Side-chain replacements in a minibinder against the outer membrane chaperone Skp

The target was the outer membrane chaperone Skp (OmpH) from Negativicutes.

Target sequence: MKIINKQLKNIFLGAFLLLSIVTIAQPSTTYAASKSNVSQVGVVNYQLLVQQHPDAAKAQETMNAAVVQAKSDLDSKSVNMNDQEKQAYYQQLQQGLAIKEKELLGALQNKVDAAIAAIAKAKGLATIVDKGSVVYGGQDITDDVMKKITGK

Starting binder sequence: SNRDQIMAAIRLLFRSQLFLLFVTVNEGKEPPGVNSDLIRAIEQELAEIAAGIRELEASPEDNSDPIAQLRDLYAKLAAKLAKRRS

Computed backbone of the complex, before any changes:
Amino acid sequence: MKIINKQLKNIFLGAFLLLSIVTIAQPSTTYAASKSNVSQVGVVNYQLLVQQHPDAAKAQETMNAAVVQAKSDLDSKSVNMNDQEKQAYYQQLQQGLAIKEKELLGALQNKVDAAIAAIAKAKGLATIVDKGSVVYGGQDITDDVMKKITGK
Amino acid sequence: SNRDQIMAAIRLLFRSQLFLLFVTVNEGKEPPGVNSDLIRAIEQELAEIAAGIRELEASPEDNSDPIAQLRDLYAKLAAKLAKRRS
Repeated sequence: MKIINKQLKNIFLGAFLLLSIVTIAQPSTTYAASKSNVSQVGVVNYQLLVQQHPDAAKAQETMNAAVVQAKSDLDSKSVNMNDQEKQAYYQQLQQGLAIKEKELLGALQNKVDAAIAAIAKAKGLATIVDKGSVVYGGQDITDDVMKKITGK
Repeated sequence: SNRDQIMAAIRLLFRSQLFLLFVTVNEGKEPPGVNSDLIRAIEQELAEIAAGIRELEASPEDNSDPIAQLRDLYAKLAAKLAKRRS
């Protein structure tokens, strides 16, 4: 009992937190440095592109199903396990979920970045900045990028 | 960069949603003796959400959408914590 609780506490927190990419006070180095006569700078709403990407909904659905499957696996397989085996299996399931989450979010980010790059290249834009970082100017390409990622 | 900050917020949202689901679907089915460990895990996740909100609020950028989503997750996890402490 005590050993299982201690091990589960450390493993449970560690497994879920391993995918936490805590940005510790990362100063924004992306900056609209060339403000005068800049026709080569594009602007995107990056959050919108990531959150409304078709794969974002698929990733959420995939992970929700994986969590439900992990519960089903735990319920069915733990019947014949002692307490230490249950804890190890619980940890194994959590680690698998963390790995899958990292893979899906990484793939999503890569797809959004690739779509932005493709539209930027097609429009002859040298630099793309997020809408939240822009004080003035730039060509907003969010709709064009959204059309590319949605196929419309 | 602002992109990195946005992605950090999205990763926190995604992880916290999954943690909430995992807590929810496993209610009453956890291995023996884990309730106090789960309480501590929920408390730690709430602290991370709060820290993420503070970081986004301190930013000069408009982060109102991810902040609203994080506050909703905070409330849902806080409700789970209250239920487990009863």

All structures and outcomes were computed rather than measured, so every statement about binding is a prediction from a modelled interface.

Mutant I6L/R11L was expected to reduce affinity relative to the starting binder, which served as the template, meaning the best design so far. In binder helix 1, I6 had rested against target Y46, Q47 and D130, while R11 had lain along target L105 and hydrogen-bonded to Q109. Leucine branches differently from isoleucine and cannot supply arginine's hydrogen bond. Either change may have mattered, but the mutant could not be placed reliably on the target and was not kept.

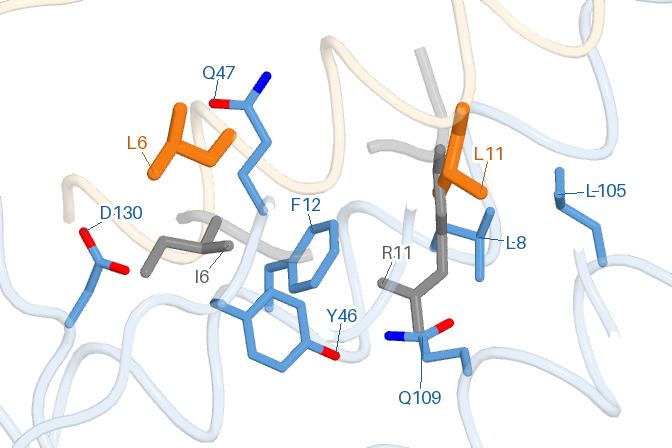
I6L/R11L near target Y46, Q47, L105, Q109 and D130, with old side chains in gray, new ones in orange and target residues in blue. Here and below, any dashes link polar atoms that lie close in one sampled model; the text counts only contacts that most of the models share.

Combining R11L with E48L was also expected to hurt binding, and no dependable pose emerged. E48, in binder helix 2, had only grazed target L17. The replacement shared with the previous mutant pointed to loss of the arginine's bond to target Q109 as a possible cause, although R11L was never examined alone.

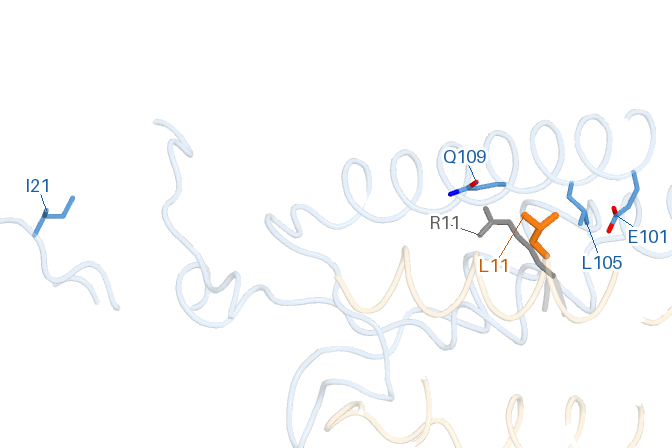
R11L with target I21, E101 and L105.

For M7Y/R11Y, affinity was expected to fall. Binder M7 had fitted among target Y46, V50 and Q109, one helical turn from R11. Both original side chains are flexible and unbranched, and rigid tyrosine rings may have suited these spaces poorly. The binding mode was too uncertain to confirm this.

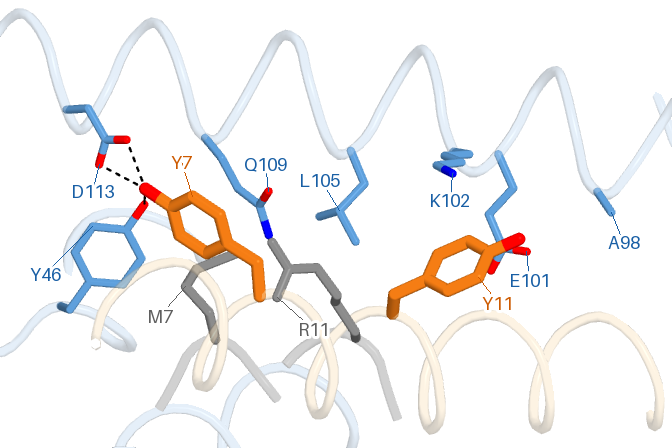
M7Y/R11Y with target residues including Y46, L105 and Q109.

The helix 1 pair F14K/R15T was expected to reduce affinity sharply and gave no trustworthy pose. Binder F14 had nestled among target A59, Q60, M63, E101 and L105, whereas R15 had merely brushed target F16, L17 and E101. Exchanging a well-surrounded aromatic ring for a charged lysine was the likelier cause, though the two replacements were not separated.

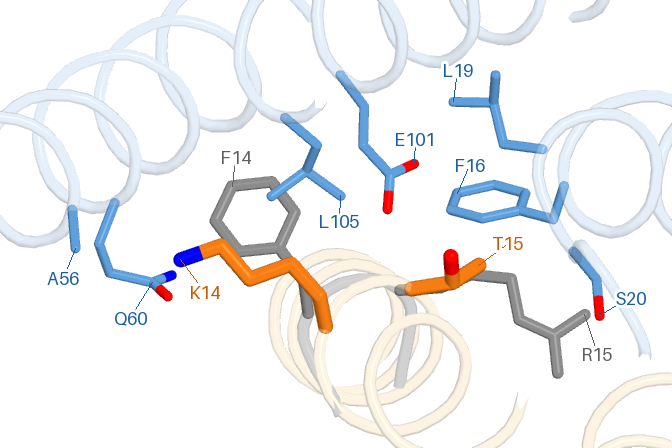
F14K/R15T laid onto the template's pose, with target residues including F16, Q60, E101 and L105.

R40Y, in helix 2, was expected to leave affinity about the same. Neither side chain held a lasting contact with the target. The pose shifted, bringing binder P31 against target L74 and binder V34 against target Q87 and Y90, but these additions carried no predicted benefit and the template was retained.

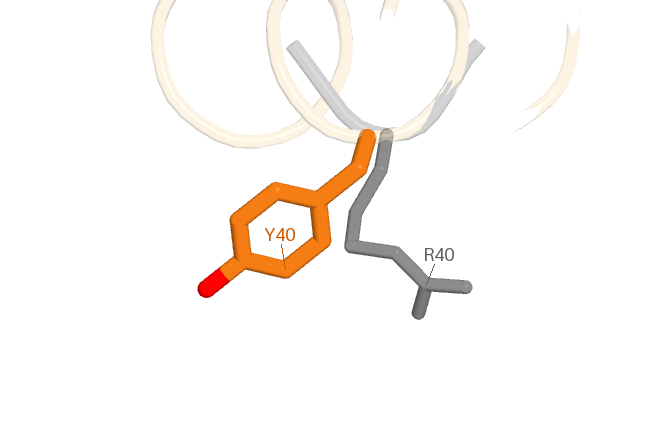
R40Y, with the old binder laid onto the new pose and no target residue close enough to be drawn.

Mutant D4L/E48M was expected to hurt binding severely, and its position on the target was unresolved. D4, in binder helix 1, had made no consistent contact, and E48 had only skimmed target L17, so the contacts did not explain so large a loss.

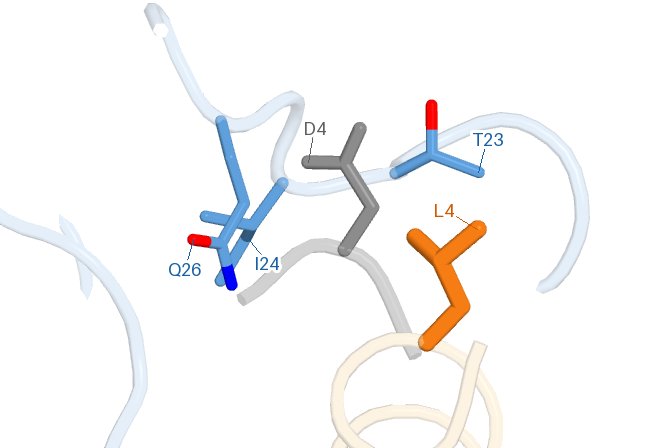
D4L with target T23, I24 and Q26.

Introducing two aromatic residues into helix 1 with D4Y/R15W was expected to reduce affinity. Neither original residue had engaged the target firmly, and the larger rings yielded no reliable pose. Both mutants lacking binder D4 fared poorly, which might reflect aspartate's ability to stabilize the start of a helix, but each carried a second replacement.

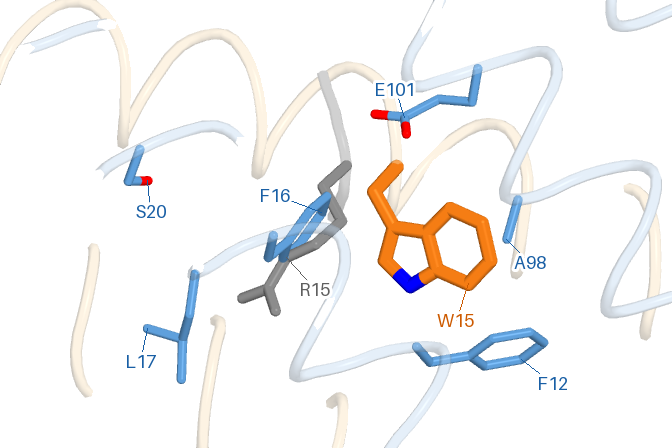
R15W with target residues including F16, L17 and E101.

F22L was expected neither to help nor to hurt, and was not adopted. Late in binder helix 1, F22 had touched target V67, Y90, Q94 and L97. In a shifted pose, leucine kept target V67 and met A15 and F16, while binder R15, N26 and E55 gained contacts with target L19, F12 and I24, respectively. These may have offset the loss of the ring.

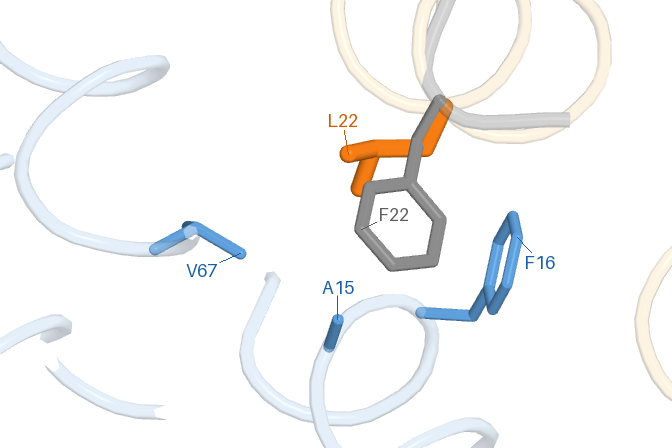
F22L with target A15, F16 and V67, the old binder laid onto the new pose.

With R3M/E55L, binding was expected to weaken. R3, near the start of binder helix 1, had leaned on target Y46 and formed a salt bridge with D113, while E55 in helix 2 had no regular partner. Methionine preserves a long side chain but not the charge, so the missing salt bridge was a plausible cause. No dependable pose was available to check it.

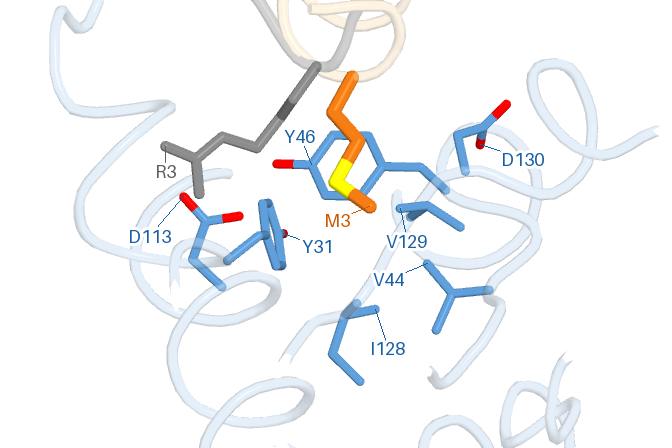
R3M with target residues including Y46, D113 and D130.

The helix 2 replacement Q44M was expected to make little difference. Neither glutamine nor methionine engaged the target consistently, so the added hydrophobic surface apparently went unused. The starting binder remained the template.

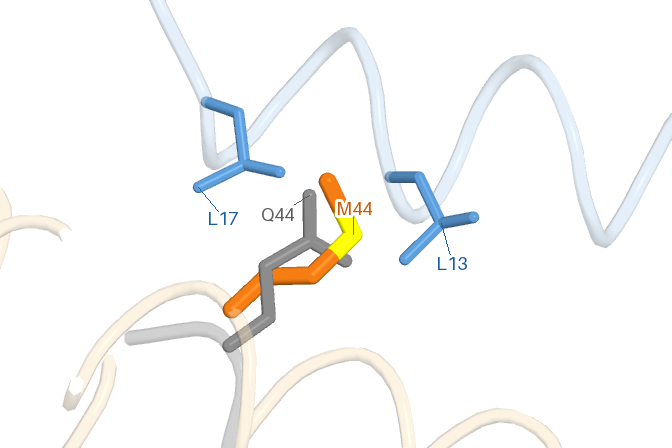
Q44M with target L13 and L17.

P66L, early in helix 3, was expected to enhance affinity greatly, and this mutant became the template. Both proline and leucine lay against target Q47, so the partner stayed the same, although the pose shifted. Leucine reaches farther and frees the backbone from proline's ring, which may have let the helix settle better against the target. The gain belonged to this one replacement, but the contacts alone did not reveal its mechanism.

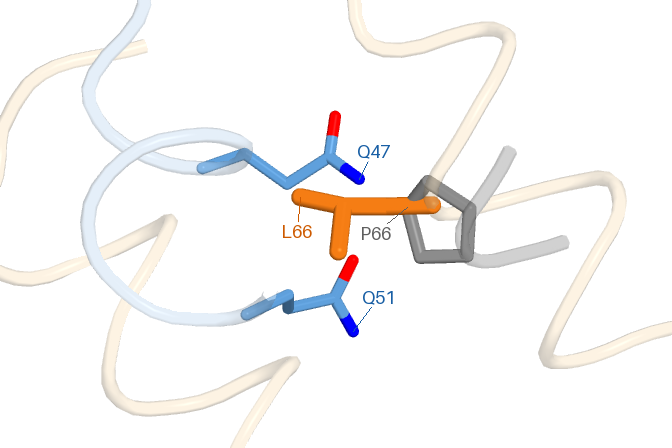
P66L with target Q47 and Q51.

Added to the P66L template, N2R/F19M was expected to help, and both replacements were carried forward. Binder N2 had hydrogen-bonded to target D130 in the starting design but had no stable partner in this template. With a shift in pose, arginine reached D130, lying against it and forming a salt bridge. Farther along helix 1, F19 had touched target F16, whereas methionine held no lasting contact. The new charge pair was the more evident explanation, though neither replacement was tested alone.

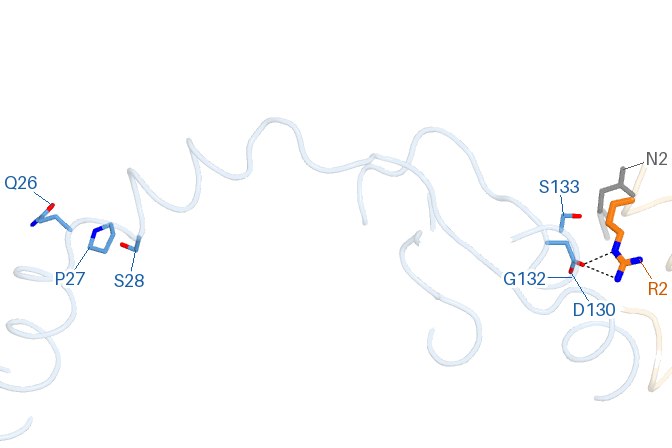
N2R with target residues including D130, G132 and S133.

Mutant F22D/L66T was expected to reduce affinity relative to the N2R/F19M/P66L template and was set aside. In that template, binder F22 had contacted target V67, A70, K71, L74 and Y90. The mutant adopted a different pose, in which aspartate made only a salt bridge with target K71. Binder T66 stayed against target Q47 and added a hydrogen bond to it. The new polar interactions apparently did not repay the loss of nonpolar bulk at one or both sites.

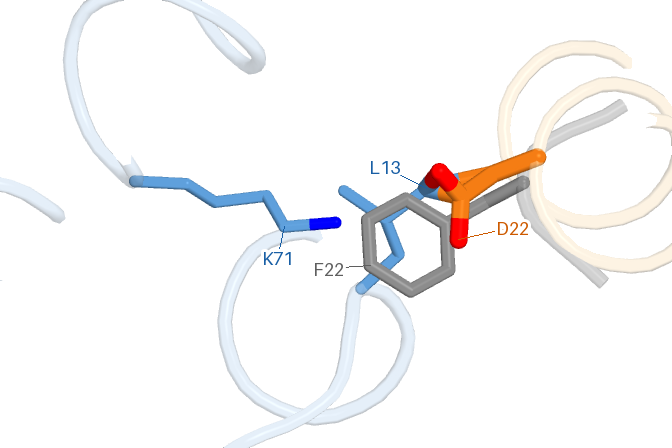
F22D with target L13 and K71, the old binder laid onto the new pose.

R3I/I6W was expected to hurt binding badly, and the binder could no longer be positioned with confidence. Isoleucine could not reproduce the salt bridge from binder R3 to target D113, and tryptophan was probably too large for the space I6 had occupied beside target Y46, Q47 and D130. Their separate contributions were unknown.

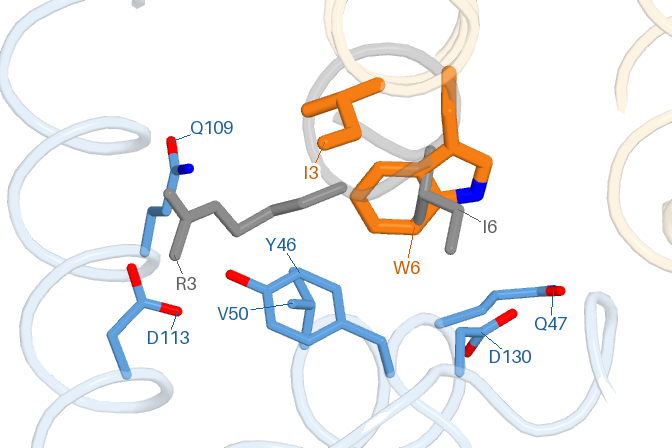
R3I/I6W laid onto the template's pose, with target residues including Y46, Q47, D113 and D130.

For F22P, essentially no change in affinity was expected, and the template stood. Proline kept none of the ring's contacts, and as the pose shifted, binder V23 took over from V25 against target K71. Together with F22L, this suggested that the ring was dispensable. The predicted loss with F22D/L66T therefore more likely came from the introduced charge or from L66T than from removing phenylalanine.

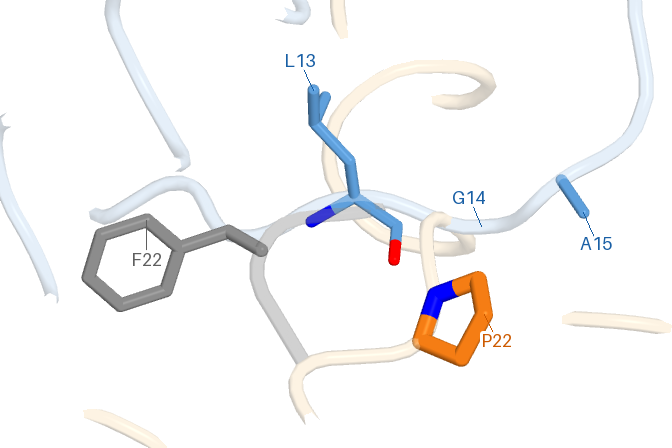
F22P with target L13, G14 and A15, the old binder laid onto the new pose.

The charge reversal E61R, in the loop before helix 3, was expected to reduce affinity and was not kept. Glutamate had rested against target G132 and S133. Arginine still touched G132 and hydrogen-bonded to S133, and a shifted pose brought binder N26 to target Y90 and binder V34 to target Q87. These contacts offered no clear reason for the decline.

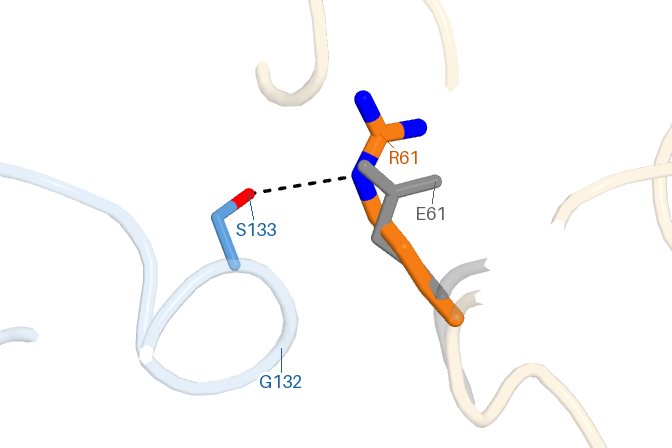
E61R with target G132 and S133, the old binder laid onto the new pose.

Mutant D37I/D65T was expected to enhance affinity and became the template. In binder helix 2, D37 had scarcely reached target Q87, whereas isoleucine lay against target K86 and Y90. In helix 3, threonine replaced the hydrogen bond from D65 to target Q47 with a packing contact. The pose shifted, adding contacts from binder L21 and V25 to target V68 and from binder E30 to target K71. A nonpolar side chain plausibly suited the tyrosine ring and the lysine's hydrocarbon stem better than aspartate, but the gain could be assigned only to the pair.

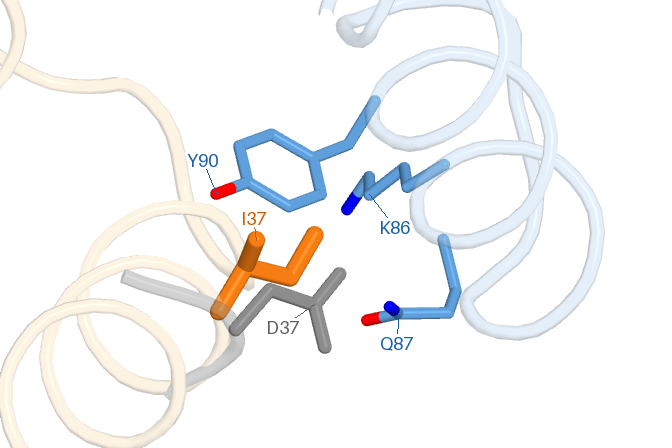
D37I with target K86, Q87 and Y90, the old binder laid onto the new pose.

The best design overall was N2R/F19M/D37I/D65T/P66L. Its interface was modelled with confidence, and it was expected to bind far better than the starting binder.

Final binder sequence: SRRDQIMAAIRLLFRSQLMLLFVTVNEGKEPPGVNSILIRAIEQELAEIAAGIRELEASPEDNSTLIAQLRDLYAKLAAKLAKRRS

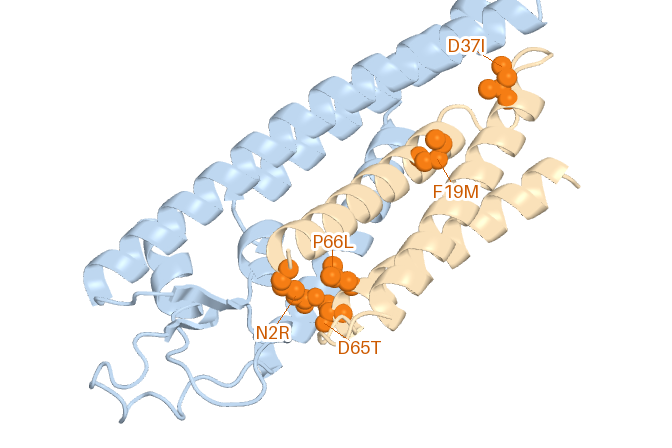
The whole final complex, with the target in pale blue, the binder in pale orange and side chains that differ from the start as orange spheres.

Taken together, the predictions favored an interface carried by binder helix 1. Arginines at positions 2 and 3 paired with target D130 and D113, aliphatic I6, M7 and I10 covered the patch around target Y46 and V50, R11 hydrogen-bonded to target Q109, and aromatic F14 sat by target M63 and L105. Beyond that helix, the clearest preference was for leucine over proline at binder position 66, beside target Q47. Isoleucine at 37, facing target K86 and Y90, was favored jointly with threonine at 65, and glutamate was preferred to arginine at 61.

The predictions disfavored mutants that removed binder R3, R11 or F14, put bulky rings at 6 or 7, or made D4 hydrophobic, although all of this evidence came from paired replacements. Position 22 tolerated leucine and proline, while aspartate there was disfavored in combination with L66T. Hydrophobic replacements at 40 and 44, which made no lasting target contact, brought no expected gain in affinity.